The target is the glycosyl hydrolase family 32 C-terminal domain-containing protein from Tetragenococcus halophilus.

Target sequence: MSIEDRNYIAFKIAANNVTPFDLFFTNEEGESLQFSYSSEKQGLFFSRKNTAYQISGEGDSSMEESDVLAIDTKKALSVQIFLDRSSIEIFINENETITSTFYVQKSFSLLQLNSQTEHLLEDLALGNIE

Starting minibinder: LPEPLDRIILRLRRDGRPMARIVFVPASMSLAEKEAIAERETDRLVDDGYEVEGVKLRAANGNIYPFPFPPRKPRQ

Computed backbone of the complex, before any changes:
């Protein structure tokens, strides 16, 4: 399956089961977008460090990763991701967002997850949005 | 409409710590293609220094298919 069109990705992580994870959107050129929960940083963040085309501007390194969004891991985590050709919007528990733009050599083709357990994500859905 | 996804699950170990790598693929993809992806990801992870203890497919309908790959350790 390709994620080259406008894509919608949704999942939940059960209350008290929010453990460290990395979610990657990858392509054949080796580029990736990363959405992670870091226990060391105590929050969620987004990174576009691994894309070939960097957005020019002041404070270049500060734009490669989002600020860390603190979350309460005693509550369930609900995530909705809207991904198109050059932008990503991540909605967290219906009340917080992380947004970014990116420029890649090739559209992303795979979704991959690093996690401590194989069953971390619940109610996983992936589709296209017109 | 969301599309059904299968999960290619690679059980990994590095520095004594277990972890999982999960590659999400369309349920409609042929088993042969899924097996090829699983084998390629195993090779890449071994080259990156991971021990791959086992690889399986968890289908969207809940069925489980273990891939017939032996456990692999990174090269010295």
């Amino acid at each position: 399956m390709s994620i080259e069109d406008r894509n919608y990705i949704a999942f939940k992580i059960a209350a008290n089961n929010v453990t460290p994870f990395d979610l990657f959107f990858t392509n054949e050129e080796g580029e990736s977008l990363q959405f992670s929960y870091s226990s060391e940083k105590q929050g969620l963040f987004f990174s576009r460090k691994n894309t070939a085309y960097q957005i020019s501007g002041e404070g270049d390194s500060s734009m490669e990763e989002s600020d860390v969004l603190a979350i309460d891991t005693k509550k369930a985590l609900s995530v909705q991701i809207f991904l198109d050709r050059s932008s990503i919007e991540i909605f967290i528990n219906e009340n917080e967002t992380i947004t970014s733009t990116f420029y890649v050599q090739k559209s992303f083709s795979l979704l991959q997850l690093n996690s401590q357990t194989e069953h971390l994500l619940e109610d996983l859905a992936l589709g296209n949005i017109e | 409409l969301p599309e059904p996804l299968d999960r290619i699950i690679l059980r990994l170990r590095r520095d004594g710590r277990p972890m999982a790598r999960i590659v999400f693929v369309p349920a409609s993809m042929s088993l042969a293609e899924k097996e090829a992806i699983a084998e390629r990801e195993t090779d890449r992870l071994v080259d990156d220094g991971y021990e791959v203890e086992g690889v399986k497919l968890r289908a969207a309908n809940g069925n489980i298919y273990p891939f017939p790959f032996p456990p692999r350790k990174p090269r010295q």

Every structure and binding outcome here is computed, and none has been measured.

Quick pass on binder mutation F24N: it seems to hurt predicted binding badly relative to the starting design, which serves as the template (the best design so far). Binder F24 sits on strand 2, where its backbone hydrogen-bonds to that of target L111 and its ring rests against target L111, L113 and L124. Asparagine is small and polar, probably a poor partner for those leucines. The candidate has no reliable bound structure, so its new contacts are unknown.

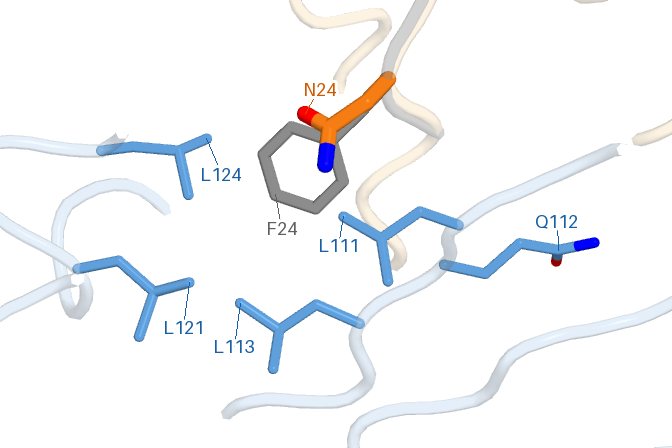
F24N overlaid on the template's pose near target L111, L113 and L124, with the old side chain gray, the new one orange and target residues blue. In every panel, a dashed line is a polar contact in that particular model; only those that persist from model to model count as bonds in the text.

The modelled binding of F24E is likely far worse than that of the template. This candidate also cannot be placed with confidence. A plausible reason is that glutamate gives up the ring's packing and would have to bury a charge among leucines.

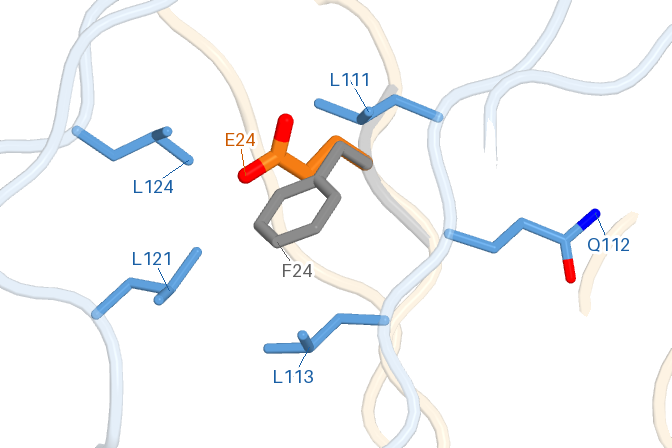
F24E overlaid on the template's pose, beside target L111, L113 and L124.

The predicted outcome for K56R, compared with the template, is a wash. Binder K56, on strand 3, forms a salt bridge with target E118, and arginine preserves it, which suggests that either positive side chain will do. Elsewhere, binder L5 loses contact with target L124. The template keeps its lysine.

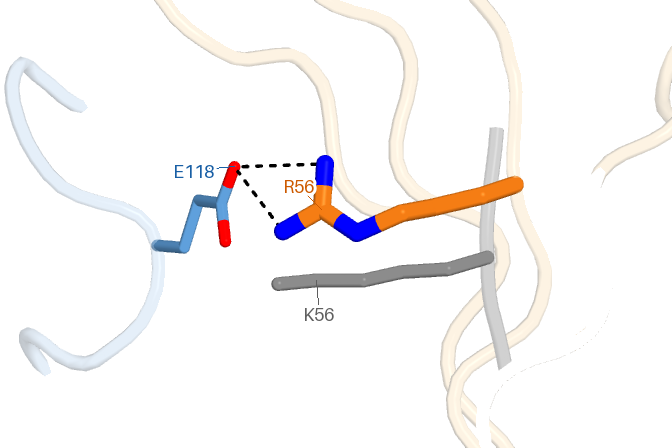
K56R next to target E118.

F24L is unfavorable for predicted binding. Leucine retains the backbone bond to target L111 and still lies against L111 and L124, but no longer reaches L113. Binder R21 also loses its hydrogen bond to target Q112, while binder R58 gains one to target H119. The smaller hydrophobic side chain appears to do only part of the ring's job.

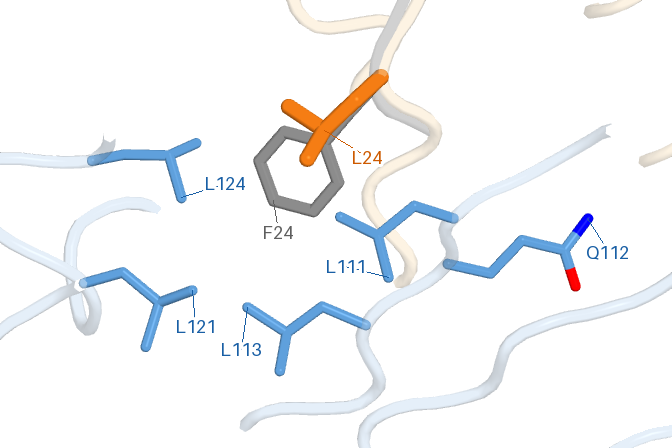
F24L among target L111, L113 and L124.

What is modelled next is R21E, and it appears to impair binding severely. Binder R21, on strand 2, hydrogen-bonds to target Q112 and N114, whereas glutamate only grazes those residues and L113. Glutamate is shorter, oppositely charged and lacks arginine's hydrogen-bond donors, any of which could contribute.

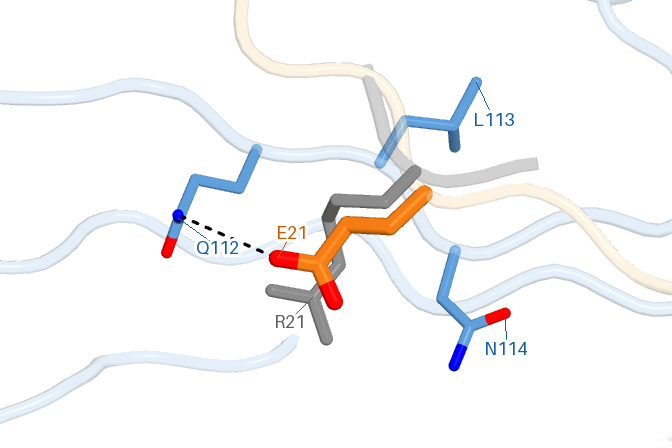
R21E with target Q112, L113 and N114.

For V23L, predicted binding is about steady. Valine and leucine both lean on target Q112 from this strand 2 position, so the extra carbon seems to add little. Binder R58 loses its contact with target H119 at no evident net cost. The mutation is not carried forward.

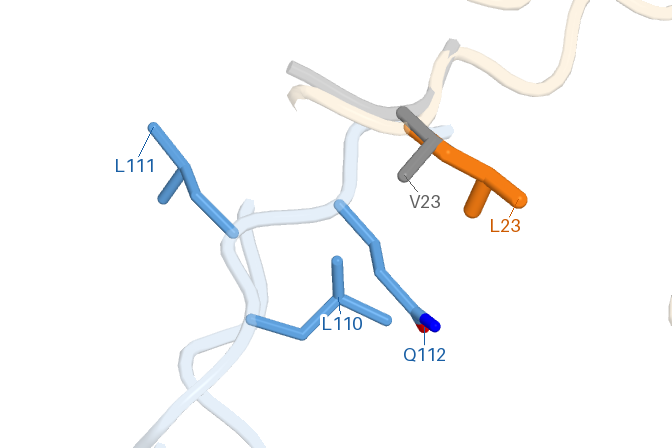
V23L alongside target L110, L111 and Q112.

A quick look at F24M suggests that it hurts predicted binding a great deal. No dependable complex emerges to compare with phenylalanine's fit against the target leucines. Methionine is hydrophobic but slim and flexible, so this patch probably cares about shape as well as greasiness.

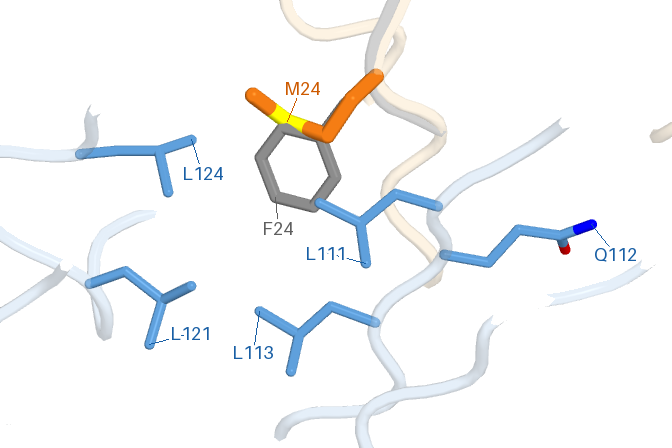
F24M superimposed on the template's pose, near target L111, L113 and L124.

With F24H, computed binding is likely much weaker than the template's, and the binder's placement is uncertain. Histidine keeps a flat aromatic ring, but a smaller one with polar nitrogens. The target leucine side chains that meet phenylalanine offer those nitrogens no partners, which may explain the drop.

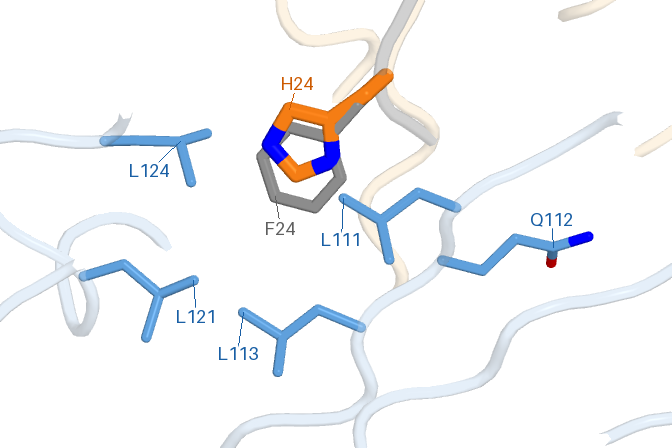
F24H superimposed on the template's pose, with target L111, L113 and L124.

Pairing A20T with F24E gives a large predicted loss against the template. Binder A20, on strand 2, normally makes a backbone hydrogen bond to target S115, but this candidate's structure is too uncertain to show what threonine does. F24E already causes a large loss alone, so the result says little about A20T.

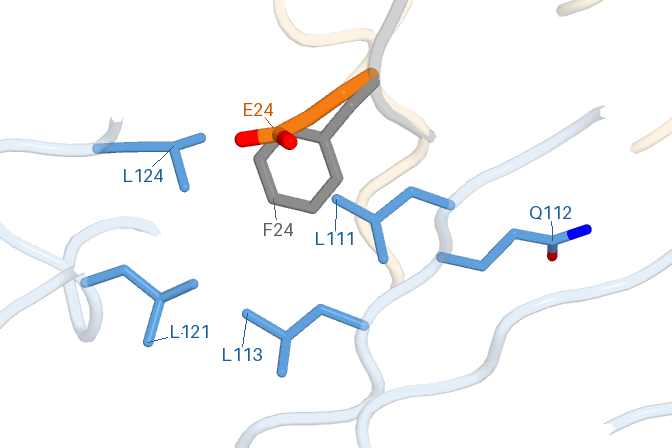
The F24E mutation of this pair, laid onto the template's pose by target L111, L113 and L124.

I9V together with I22K is strongly unfavorable for predicted binding. In the template, binder I9 on strand 1 touches target E118, while binder I22 on strand 2 meets target L113 through both a backbone hydrogen bond and side-chain packing. The candidate has no trustworthy bound arrangement. Putting lysine's charge against a leucine is the natural suspect, though this candidate cannot separate the mutations.

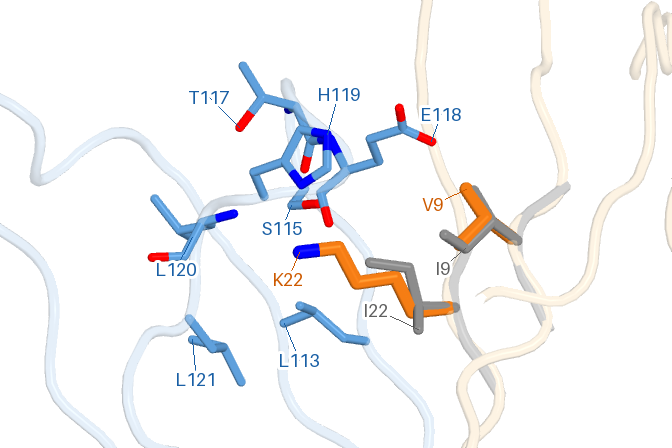
I22K and I9V laid onto the template's pose, near target L113, S115, E118 and L121.

Modelling I22L shows what appears to be a severe impairment of binding. Whether leucine could keep isoleucine's contacts with target L113 is unclear, because no convincing complex is predicted. The side chains are equal in size, but isoleucine branches at the beta carbon, which generally suits strands and may be what fits here.

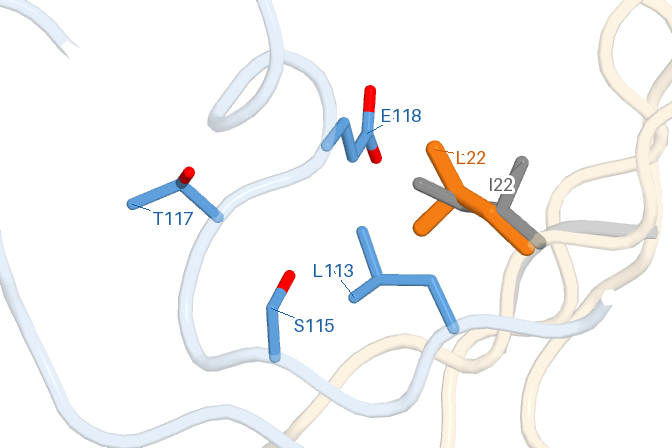
I22L with target L113, S115, T117 and E118.

For I9V plus E41Q, predicted binding is higher. Binder V9 touches target E118 as isoleucine did, and binder residue 41, on helix 1, only brushes target Q112 before and after. Elsewhere, binder R58 gains a hydrogen bond to target H119 and binder L5 slips off target L124. These small shifts do not clearly explain the gain, and neither mutation can take the credit alone. Both go into the new template.

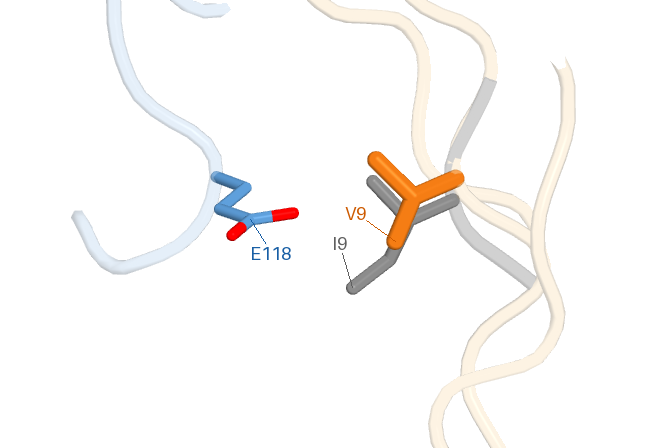
I9V next to target E118.

Quick pass on R21T: it seems to hurt predicted binding relative to the updated template. Threonine still hydrogen-bonds to target N114, but merely rests against target Q112, where arginine made a hydrogen bond. Keeping part of that polar network may be why the penalty is milder than with glutamate.

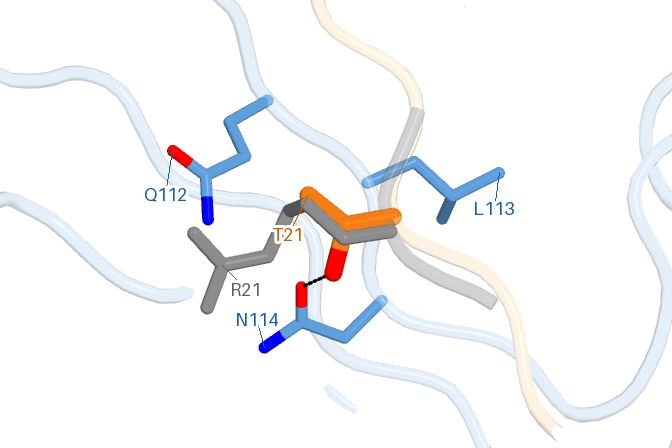
R21T beside target Q112, L113 and N114.

The modelled binding of M19V is likely better than that of the template. In the current template, binder M19 on strand 2 only skims target S115 and Q116, whereas valine settles against target N114. Binder L5 regains target L124, and binder R21 now lies against target Q112 and the target's own F24. A compact, beta-branched residue may steady the strand and so help its neighbor. M19V joins I9V and E41Q in the template.

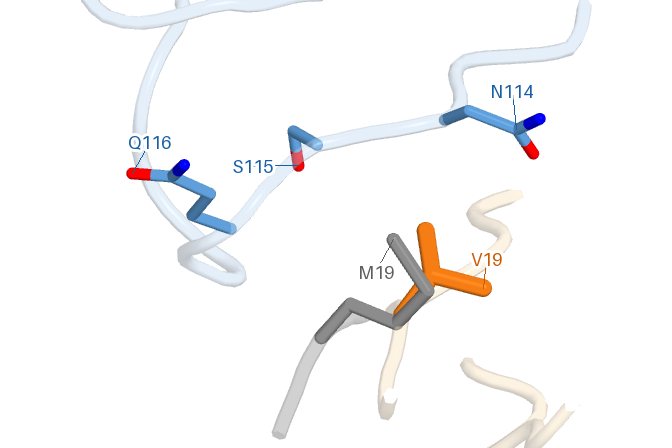
M19V with target N114, S115 and Q116.

The predicted outcome for I37R, set against that template, is a large loss. Binder I37, on helix 1, makes a hydrophobic contact with target L110, which arginine hardly engages. Binder Q41 loses a hydrogen bond to target Q112 that is present in this template, and binder R21 shifts its packing from target F24 to target N114. A long, charged side chain probably suits the leucine poorly and disturbs how the helix sits.

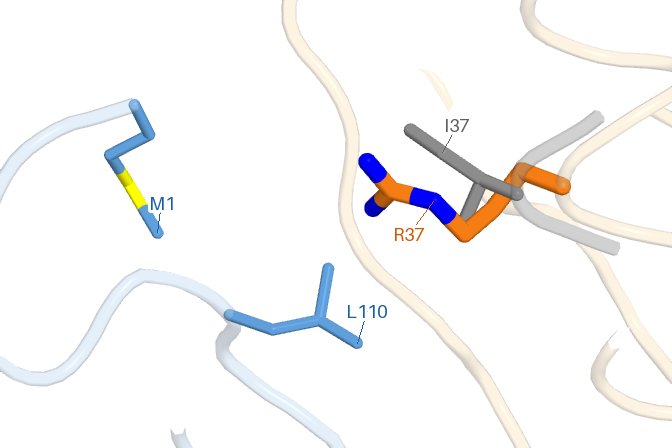
I37R near target M1 and L110.

R44A is highly unfavorable for predicted binding. From helix 1, binder R44 reaches over to hydrogen-bond with the backbone of target N27 and E28, and also lies along E28. Alanine makes no lasting contact with the target. Binder V19 also loses its packing against target N114, as does binder R21 against target F24 and Q112, so R44 may be an anchor that supports strand 2 as well.

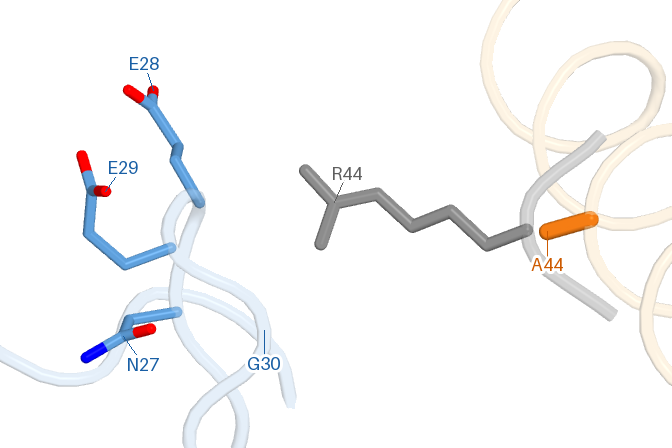
R44A facing target N27, E28, E29 and G30.

What is modelled in this case is A20N, and it appears to enhance binding. The backbone bond to target S115 stays, and asparagine adds a hydrogen bond to the backbone of target Q116, which alanine's methyl group cannot make. Binder V19 also picks up contact with target S115, and binder I22 with target E118. The amide plausibly secures this end of strand 2 where the target strand turns into a loop. The mutation is kept.

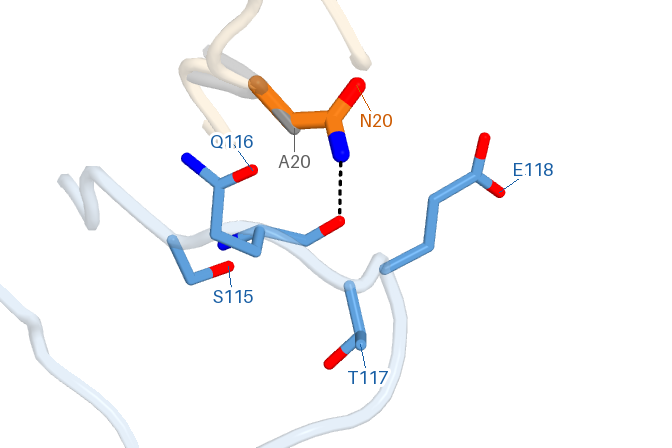
A20N with target S115, Q116, T117 and E118.

The best design overall carries I9V, M19V, A20N and E41Q. It is predicted to bind far better than the starting design, and its interface is modelled with confidence.

Final sequence: LPEPLDRIVLRLRRDGRPVNRIVFVPASMSLAEKEAIAERQTDRLVDDGYEVEGVKLRAANGNIYPFPFPPRKPRQ

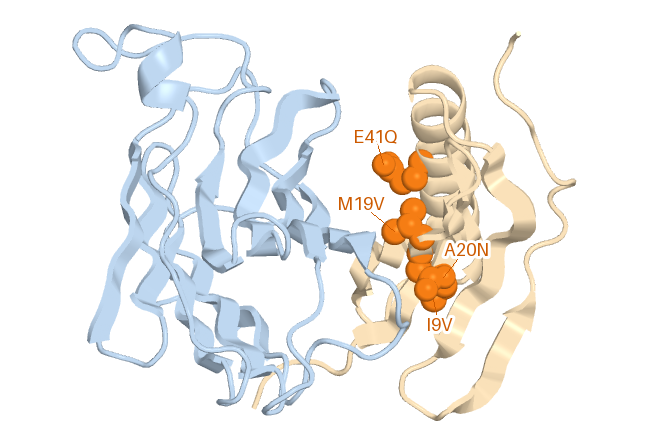
The whole final complex, with the target pale blue, the binder pale orange and the side chains that differ from the start as orange spheres.

What the predictions favor against this target is a binder strand that pairs with the target's own, with binder positions 20, 22 and 24 making backbone hydrogen bonds to target S115, L113 and L111. The side chains along that strand matter too. Binder position 24 does best with phenylalanine against target L111, L113 and L124, and position 22 with isoleucine against target L113. Binder position 21 favors arginine for hydrogen bonds to target Q112 and N114, position 19 a compact valine, and position 20 an asparagine that reaches the backbone of target Q116.

Around the strand, the predictions favor hydrophobic binder I37 against target L110 and the long reach of binder R44 to the backbone of target N27 and E28. Binder V9 and Q41 are supported only as a pair. There is some freedom at binder position 56, where lysine or arginine can pair with target E118, and at position 23, where valine and leucine fare alike.

The changes to avoid in the binder, going by these predictions, are polar or charged residues facing the target's leucines, and shorter replacements for R21 or R44. Conservative-looking swaps deserve caution too, since F24L lowers predicted binding and F24M and I22L lower it sharply.